# A nanobody against an ACT domain-containing protein from Terriglobus

Our target is an ACT domain-containing protein from Terriglobus: MTWTFELSATQTHLFFQRVLQVFETQRVNIRSFTGESSQNTITITVRFDCEVQHAYRIEALLHRLSGMDTITVQCHP

Our starting nanobody, numbered sequentially along its chain, is: EVQLVESGGGLVQPGGSLRLSCVGSGRISDVIFMGWYRQAPGQEPEFLARIYSNGKINYADSVKGRFTISRDLAKSTVYLQMDYLKPEDTAVYYCNALDRENLERAWGQGTQVTVSS

Predicted complex (target, then binder):
């Protein structure tokens, strides 16, 4: 399954790298990663393939990152 | 541990409304968010909405403008108001929550919503 996560966060040190590290640690290949940083906010759209339970685990890990505000999750069959 | 119980599902005509309730107990004060997913037969689960402990709300694009999440902190309850229901909204609706300390996701048993055409 292909997933799209849209992350909204407050600017923190190395936030993009910390997000990427979650995917690397979970051994999940990313199809695309788009990020934009402006003033005190960061938005990231990441697309990747994995099973449902693994996607839920990644979502949980992302939610504990410093600066994370909200995550929108979409699954594409 | 966090425990969740959904209610409010049922059969409704297209264009109708339903309000789902989710009562939380246990470590419910220690969650990052409470929210709603749904799953139709043969489909993958779909994120709908969540309300974070700080009050921020997030909706899936597919339900913006039709669904409204809210909470009653005194009752440890989260609601999903669903308006202008369509046959494609037919699914089992699940409440969920994410425990802050252990990052475990709690799920309710689900409540069936059927929108007949």
């Amino acid at each position: 399954m292909t997933w799209t996560f849209e992350l909204s966060a407050t600017q923190t040190h190395l936030f993009f790298q910390r997000v990427l590290q979650v995917f690397e640690t979970q051994r999940v290949n990313i199809r695309s990663f788009t990020g934009e940083s402006s003033q005190n906010t960061i938005t990231i759209t990441v697309r990747f393939d994995c099973e449902v339970q693994h996607a839920y685990r990644i979502e949980a890990l992302l939610h504990r990152l410093s600066g994370m505000d909200t995550i929108t999750v979409q699954c594409h069959p | 541990e966090v425990q969740l119980v959904e209610s409010g599902g049922g059969l409704v005509q297209p264009g109708g409304s339903l309000r789902l309730s989710c009562v939380g107990s246990g470590r419910i004060s220690d969650v990052i968010f409470m929210g709603w997913y749904r799953q139709a037969p043969g489909q993958e689960p779909e994120f709908l909405a969540r309300i974070y402990s700080n009050g921020k709300i997030n909706y899936a694009d597919s339900v913006k403008g039709r669904f409204t999440i809210s909470r009653d902190l005194a009752k440890s309850t989260v609601y999903l108001q669903m308006d202008y229901l369509k046959p494609e909204d037919t699914a089992v609706y699940y409440c969920n929550a994410l425990d802050r300390e252990n990052l475990e996701r709690a799920w309710g048993q689900g409540t069936q919503v059927t929108v007949s055409s």

Every structure here is computed, and every effect on binding is judged from those models rather than measured.

## CDR1 and CDR2

We begin with Ile32Val, in the binder's CDR1, where isoleucine rests against the target's His63. The predicted effect on binding is unfavorable, so the starting design remains our reference, the best design so far. Valine still reaches His63, and the contacts alone don't explain the loss. Perhaps a side chain one carbon smaller fills the space less well.

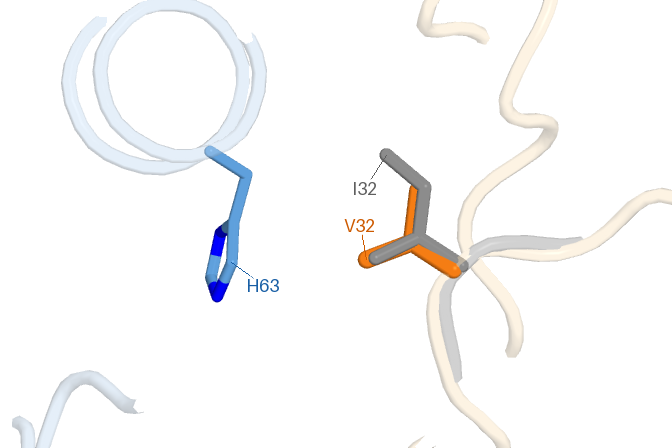
Ile32Val beside the target's His63, with the old side chain in gray, the new one in orange and target residues in blue. In every panel, a dashed line is a polar contact in that particular model; the description keeps to bonds found in a majority of the models.

Now take Asn58Val, in CDR2. The asparagine lies against a strand of the target, touching Thr70 and hydrogen bonding to Thr72 and the backbone of Ile71. The computed verdict is that the edit stabilizes binding, and this variant becomes the reference. Valine gives up the hydrogen bonds and packs against both threonines. Threonine carries a methyl group as well as a hydroxyl, so a compact nonpolar partner may suit this patch, without the cost of stripping water from an amide.

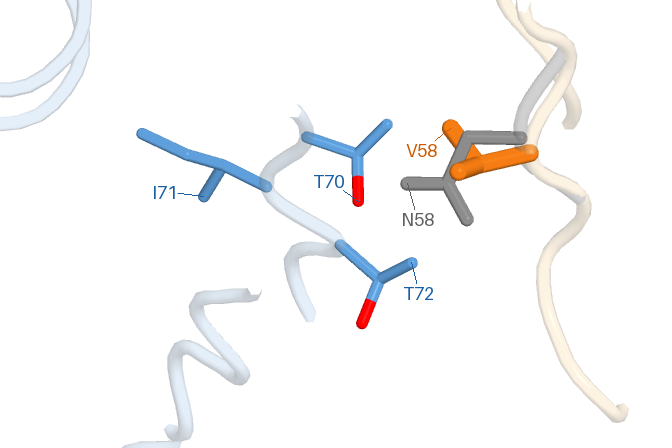
Asn58Val with the target's Thr70, Ile71 and Thr72.

## CDR3 along the target's helix

Arg105Gln takes us to CDR3. The arginine forms a salt bridge with the target's Glu59, leans on Tyr56 and hydrogen bonds to that tyrosine's backbone. With this edit, the models suggest, the binder may well bind more avidly, so we carry it forward. Glutamine keeps the backbone bond and meets Glu59 with a neutral hydrogen bond. Nearby, the binder's Glu104 gains a salt bridge to the target's Arg57, and the backbone of its Arg100 bonds to the target's Arg64. A shorter, uncharged residue may let the loop settle better along this arginine-bearing helix.

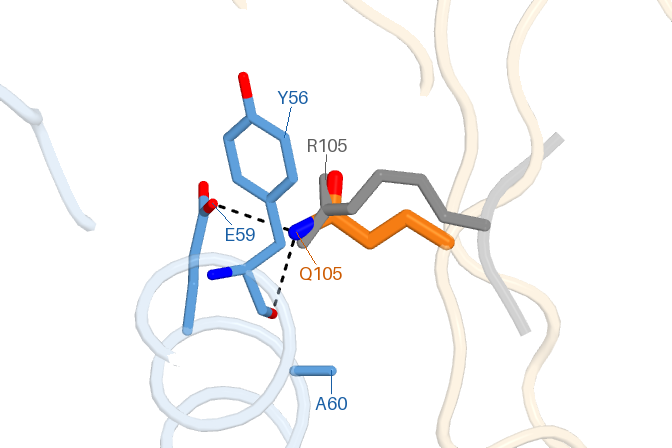
Arg105Gln with the target's Tyr56, Glu59 and Ala60.

Next door, Glu104Asp shortens the binder residue that has just paired with the target's Arg57. This variant is predicted to bind more tightly, and it becomes the reference, carrying Asn58Val + Arg105Gln + Glu104Asp. Aspartate preserves the salt bridge and also packs against Arg57. The likely benefit is the same charge held closer, on a side chain with less freedom to lose.

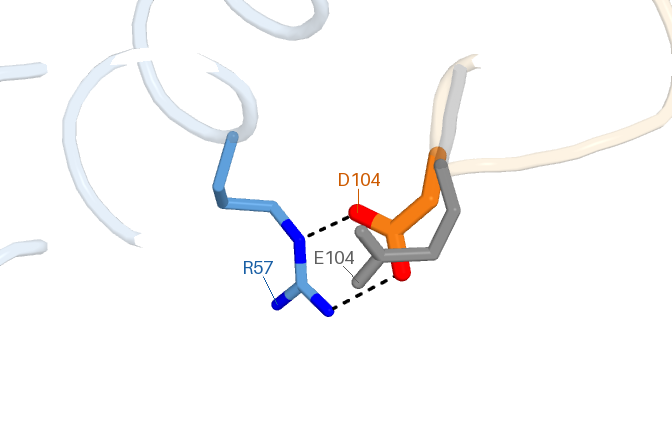
Glu104Asp beside the target's Arg57.

Asn102Pro changes a CDR3 residue whose backbone hydrogen bonds to the target's Arg64. The result is modelled as a looser binder than the reference, and we set it aside. Proline makes no lasting contact, and the binder's Arg100 also loses its bond to Arg64, although its Leu103 picks up new contacts. Proline's ring restricts the backbone, which probably pushes the loop into a less suitable shape.

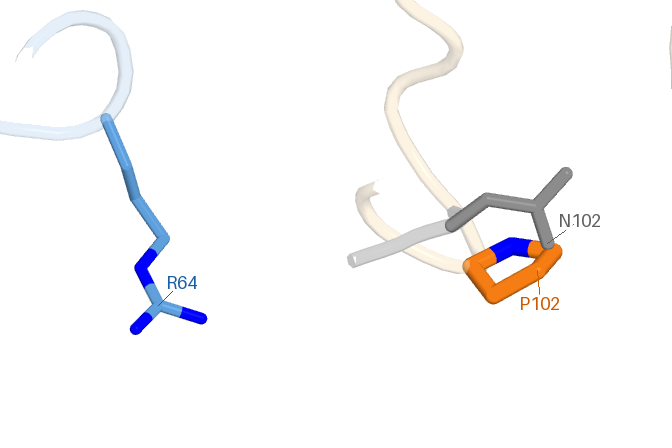
Asn102Pro near the target's Arg64.

## CDR1 and CDR3 around Arg57, His63 and Arg64

Back in CDR1, Phe33Tyr adds a hydroxyl to a ring that sits against the target's His63. Predicted affinity shows no real departure from the reference, so phenylalanine stays. Tyrosine touches the same histidine and finds no hydrogen bond partner on the target. The ring appears to do the work in either case.

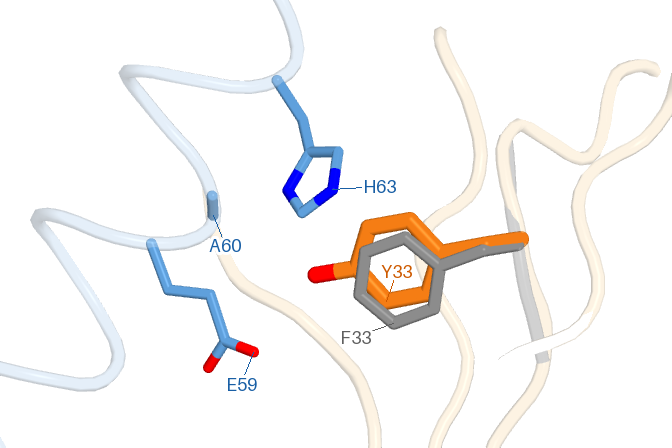
Phe33Tyr with the target's Glu59, Ala60 and His63.

Asp104Val replaces the CDR3 aspartate that packs and pairs with the target's Arg57. Its computed effect is unfavorable for binding. Valine has no steady contact with the target. It is close to aspartate in size but has no charge, which points to the missing salt bridge as the cause.

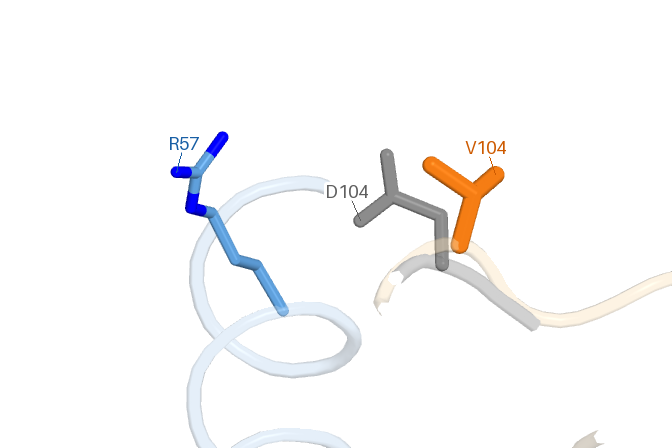
Asp104Val near the target's Arg57.

With Ile32Phe we revisit a CDR1 isoleucine that, in the current reference, leans on the target's Arg64. The models call this edit destabilizing for binding. Phenylalanine touches Arg64 too, so again the contacts offer no clear explanation. With both a smaller and a larger nonpolar residue falling short, isoleucine's particular shape may matter.

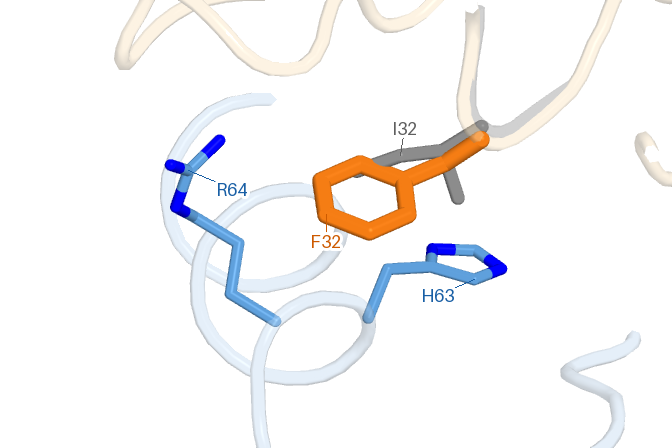
Ile32Phe with the target's His63 and Arg64.

Asp104Leu puts a larger nonpolar side chain in place of the binder's salt bridge to the target's Arg57. This binder is expected to bind far less avidly than the reference. Leucine finds no stable partner, and the binder's Arg50 slips off the target's His63. Losing the charge probably hurts as before, though the contacts don't make clear why leucine fares worse than valine.

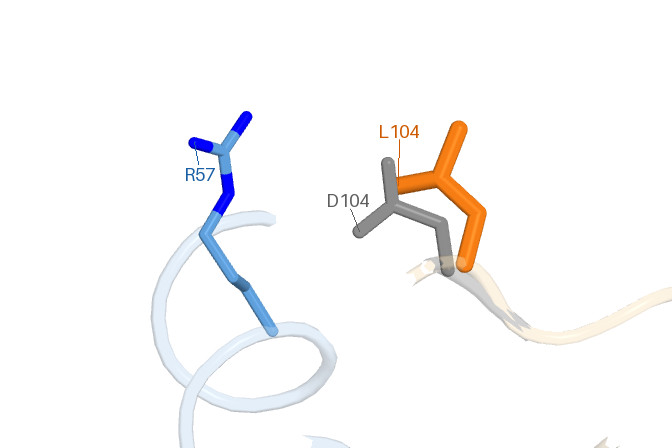
Asp104Leu near the target's Arg57.

Consider Gln105Phe, in CDR3, where glutamine hydrogen bonds to the target's Glu59 and the backbone of Tyr56. The variant is predicted to bind more loosely. The ring lies against Tyr56, Glu59 and Ala60 but cannot make those hydrogen bonds, and the binder's Asp104 no longer packs on the target's Arg57. Extra nonpolar contact seems a poor trade for satisfying the polar groups here.

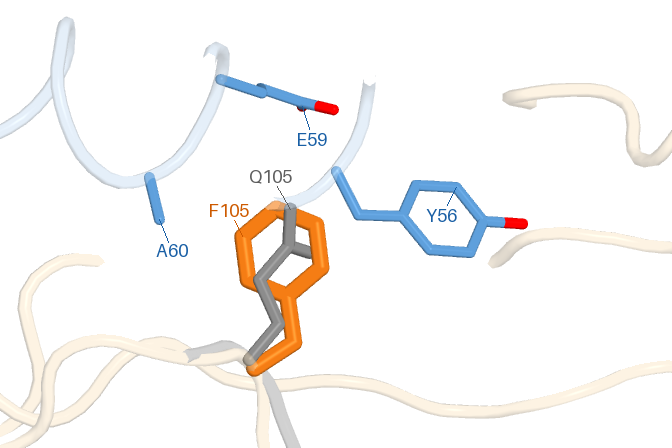
Gln105Phe with the target's Tyr56, Glu59 and Ala60.

Ile32Ser places a small polar residue where the CDR1 isoleucine meets the target's Arg64. We get a looser binder than the reference, by prediction. Serine makes no consistent contact, and the binder's Asn102 loses its backbone bond to Arg64. Isoleucine may help hold that arginine where CDR3 can reach it, and none of these replacements matches it.

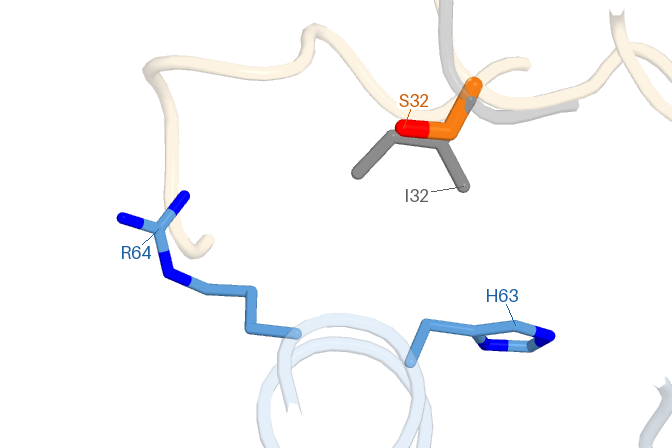
Ile32Ser with the target's His63 and Arg64.

Gln105Tyr offers a ring with a hydroxyl in place of the binder's glutamine, which bonds to the target's Glu59 and Tyr56 backbone. Computed affinity declines sharply from the reference. Tyrosine hydrogen bonds to Glu59 and His63 and packs on Glu59 and Ala60, yet, like phenylalanine, it misses the Tyr56 backbone. That bond, or a slender shape, may be what this position needs. The contacts leave the size of the drop unexplained.

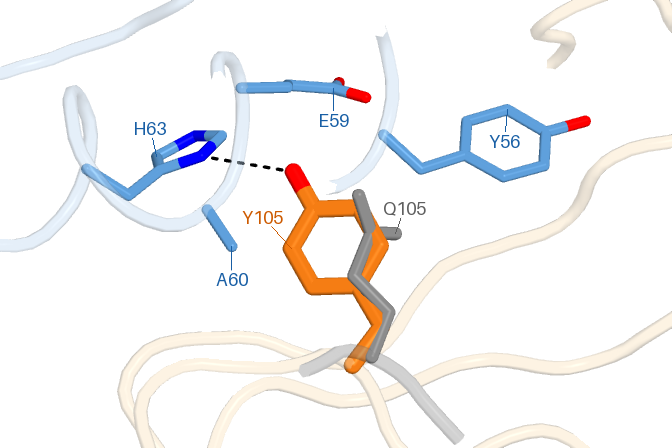
Gln105Tyr with the target's Tyr56, Glu59, Ala60 and His63.

Asn102Thr returns to the CDR3 residue whose backbone bonds to the target's Arg64. The predicted effect is unfavorable for binding. That bond disappears, and threonine only grazes the target's Arg57. Farther away, the binder's Tyr37 and Arg50 lose hydrogen bonds to the target's Glu59 and Ile71 backbone, respectively. Threonine branches close to the main chain and, like proline, may disfavor the shape this loop needs.

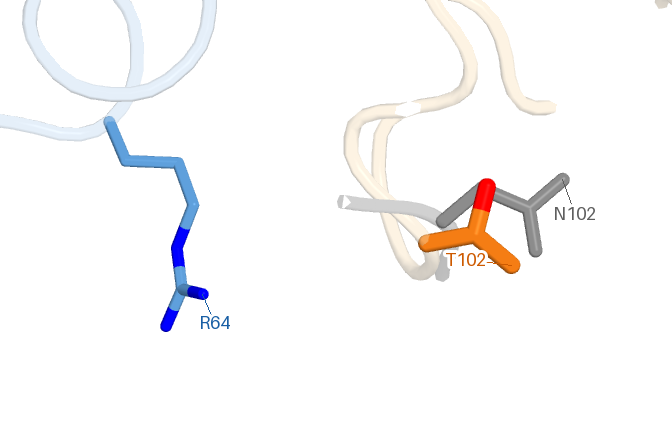
Asn102Thr near the target's Arg64.

At the same binder position, Asn102Tyr swaps the asparagine, with its backbone bond to the target's Arg64, for a much larger residue. The modelled verdict is neutral for binding, and we keep asparagine. Tyrosine preserves the bond while its ring adds no contact. Size, then, seems to matter less here than letting the backbone reach Arg64.

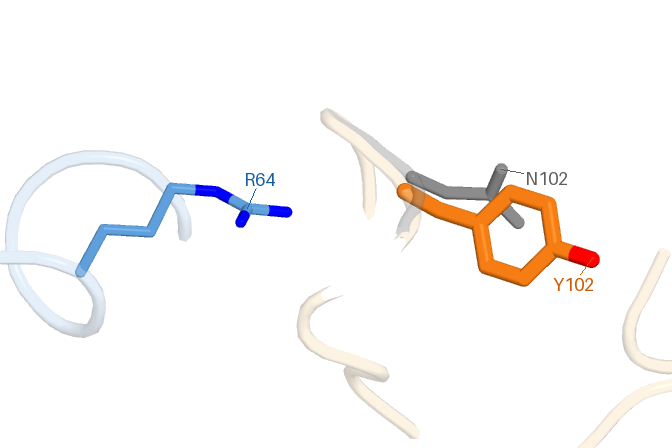
Asn102Tyr near the target's Arg64.

Asp104Gln exchanges the binder's acidic partner for the target's Arg57 for a neutral amide. In the models, this binder may well hold the target less avidly. Glutamine makes no persistent contact, and the backbones of the binder's Arg100 and Asn102 both let go of the target's Arg64. Polarity alone appears insufficient. A negative charge probably secures Arg57 and may help position the rest of the loop.

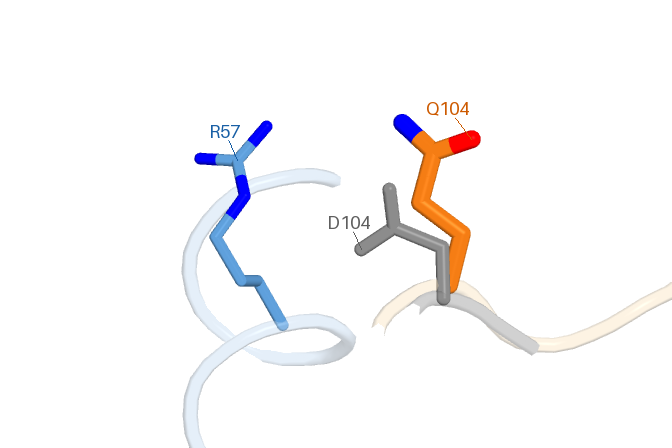
Asp104Gln near the target's Arg57.

Asp99Val removes another CDR3 acid, one that meets the target's Arg64 through a backbone hydrogen bond. The variant is predicted to bind much as the reference does, and the edit is not carried forward. Valine keeps the same backbone bond. Compare this with the same swap at position 104: an aspartate seems more dispensable when its side chain is not what touches the target.

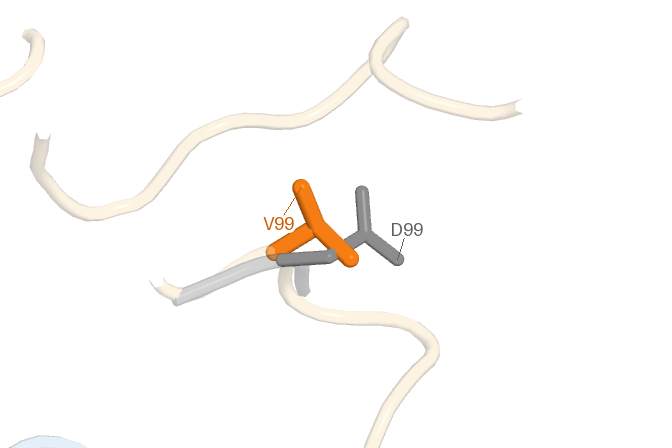
Asp99Val in close-up, with no target residue near enough to be drawn.

## CDR2 between helix and strand

Tyr52Phe removes the hydroxyl from a CDR2 tyrosine that spans the target's helix and strand. That tyrosine packs on His63 and Thr70 and hydrogen bonds to His63 and the backbone of Ile71. The variant comes out as a far looser predicted binder than the reference. No reliable bound arrangement emerges, so we cannot describe new contacts. Since only the hydroxyl is gone, its hydrogen bonds are probably central to seating the nanobody.

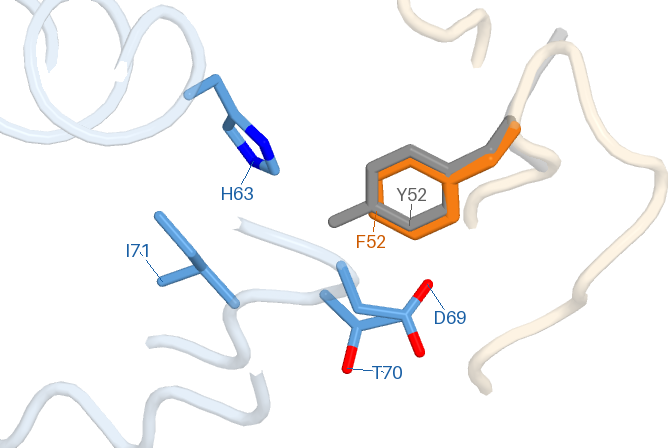
Tyr52Phe with the target's His63, Asp69, Thr70 and Ile71.

Tyr52Trp puts a larger ring system where the binder's tyrosine links the target's His63, Thr70 and Ile71. Predicted affinity falls steeply from the reference, and again the complex is too uncertain for us to read contacts. Tryptophan can donate a hydrogen bond, but from a different place on a bulkier frame, so it probably cannot stand in for the hydroxyl.

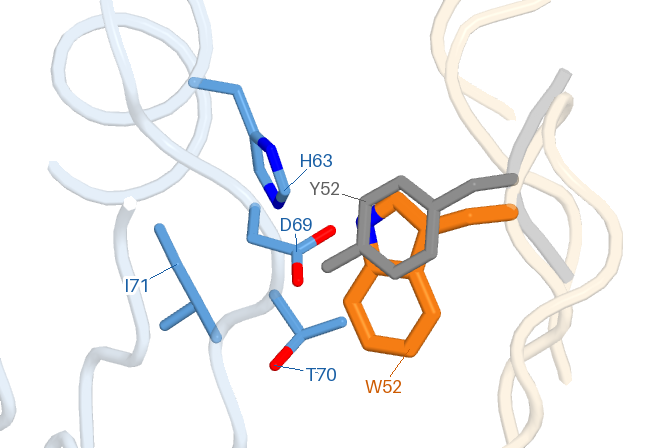
Tyr52Trp with the target's His63, Asp69, Thr70 and Ile71.

Tyr52Asn replaces that same binder tyrosine, and its links to the target's His63, Thr70 and Ile71, with a short amide. The computed effect is strongly unfavorable for binding. Asparagine bonds to the backbone of the target's Asp69 instead, and the binder's Leu98 also loses touch with His63. This site seems to need both the ring and a hydroxyl at its tip.

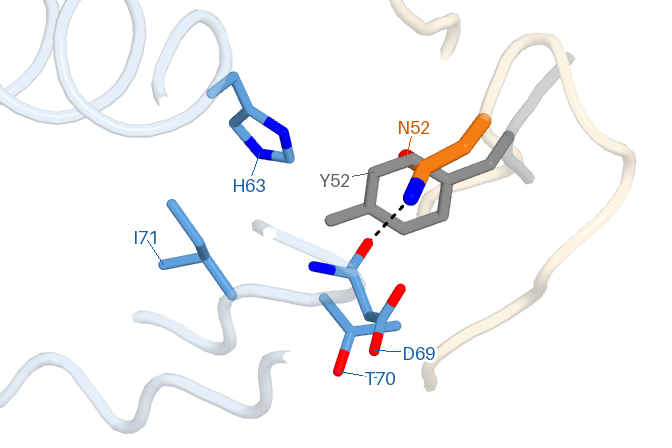
Tyr52Asn with the target's His63, Asp69, Thr70 and Ile71.

## The interface as a whole

Our best design carries Asn58Val + Arg105Gln + Glu104Asp. It is predicted to bind far better than the starting nanobody, and its interface is modelled with confidence.

Its sequence is: EVQLVESGGGLVQPGGSLRLSCVGSGRISDVIFMGWYRQAPGQEPEFLARIYSNGKIVYADSVKGRFTISRDLAKSTVYLQMDYLKPEDTAVYYCNALDRENLDQAWGQGTQVTVSS

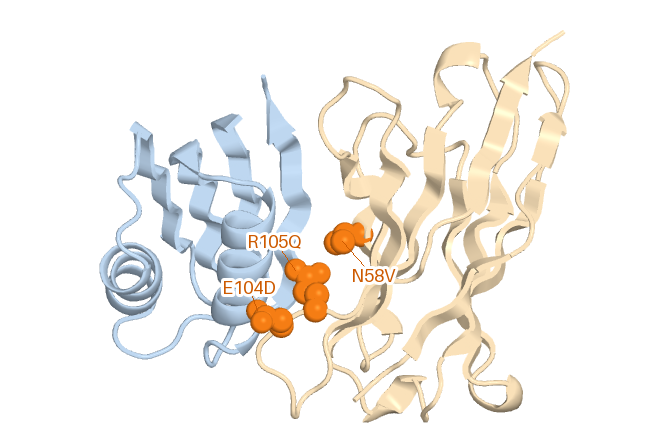
The whole final complex, with the target in pale blue, the binder in pale orange and the side chains that differ from the start as orange spheres.

So what does this target want? The predictions favor a tyrosine at binder position 52, joining the target's His63 to the Ile71 backbone. Beside it, they favor compact, nonpolar valine at 58, against the target's Thr70 and Thr72.

Along the helix, they favor an acid at binder position 104, preferably aspartate, for the target's Arg57, and glutamine at 105 for the target's Glu59 and Tyr56 backbone. The target's Arg64 is best met by isoleucine at 32 and by the CDR3 backbone. There is some latitude elsewhere in the binder: valine is tolerated at 99, and tyrosine at 102 or 33.

The binder's Tyr37, Glu44, Phe47, Arg50, Lys56, Leu98 and Trp107 also meet the target in the model, but they are never varied, so their importance is untested.

The predictions argue against replacing the binder's Tyr52, removing the charge at 104, placing an aromatic ring at 105, resizing Ile32, or constraining position 102 with proline or threonine.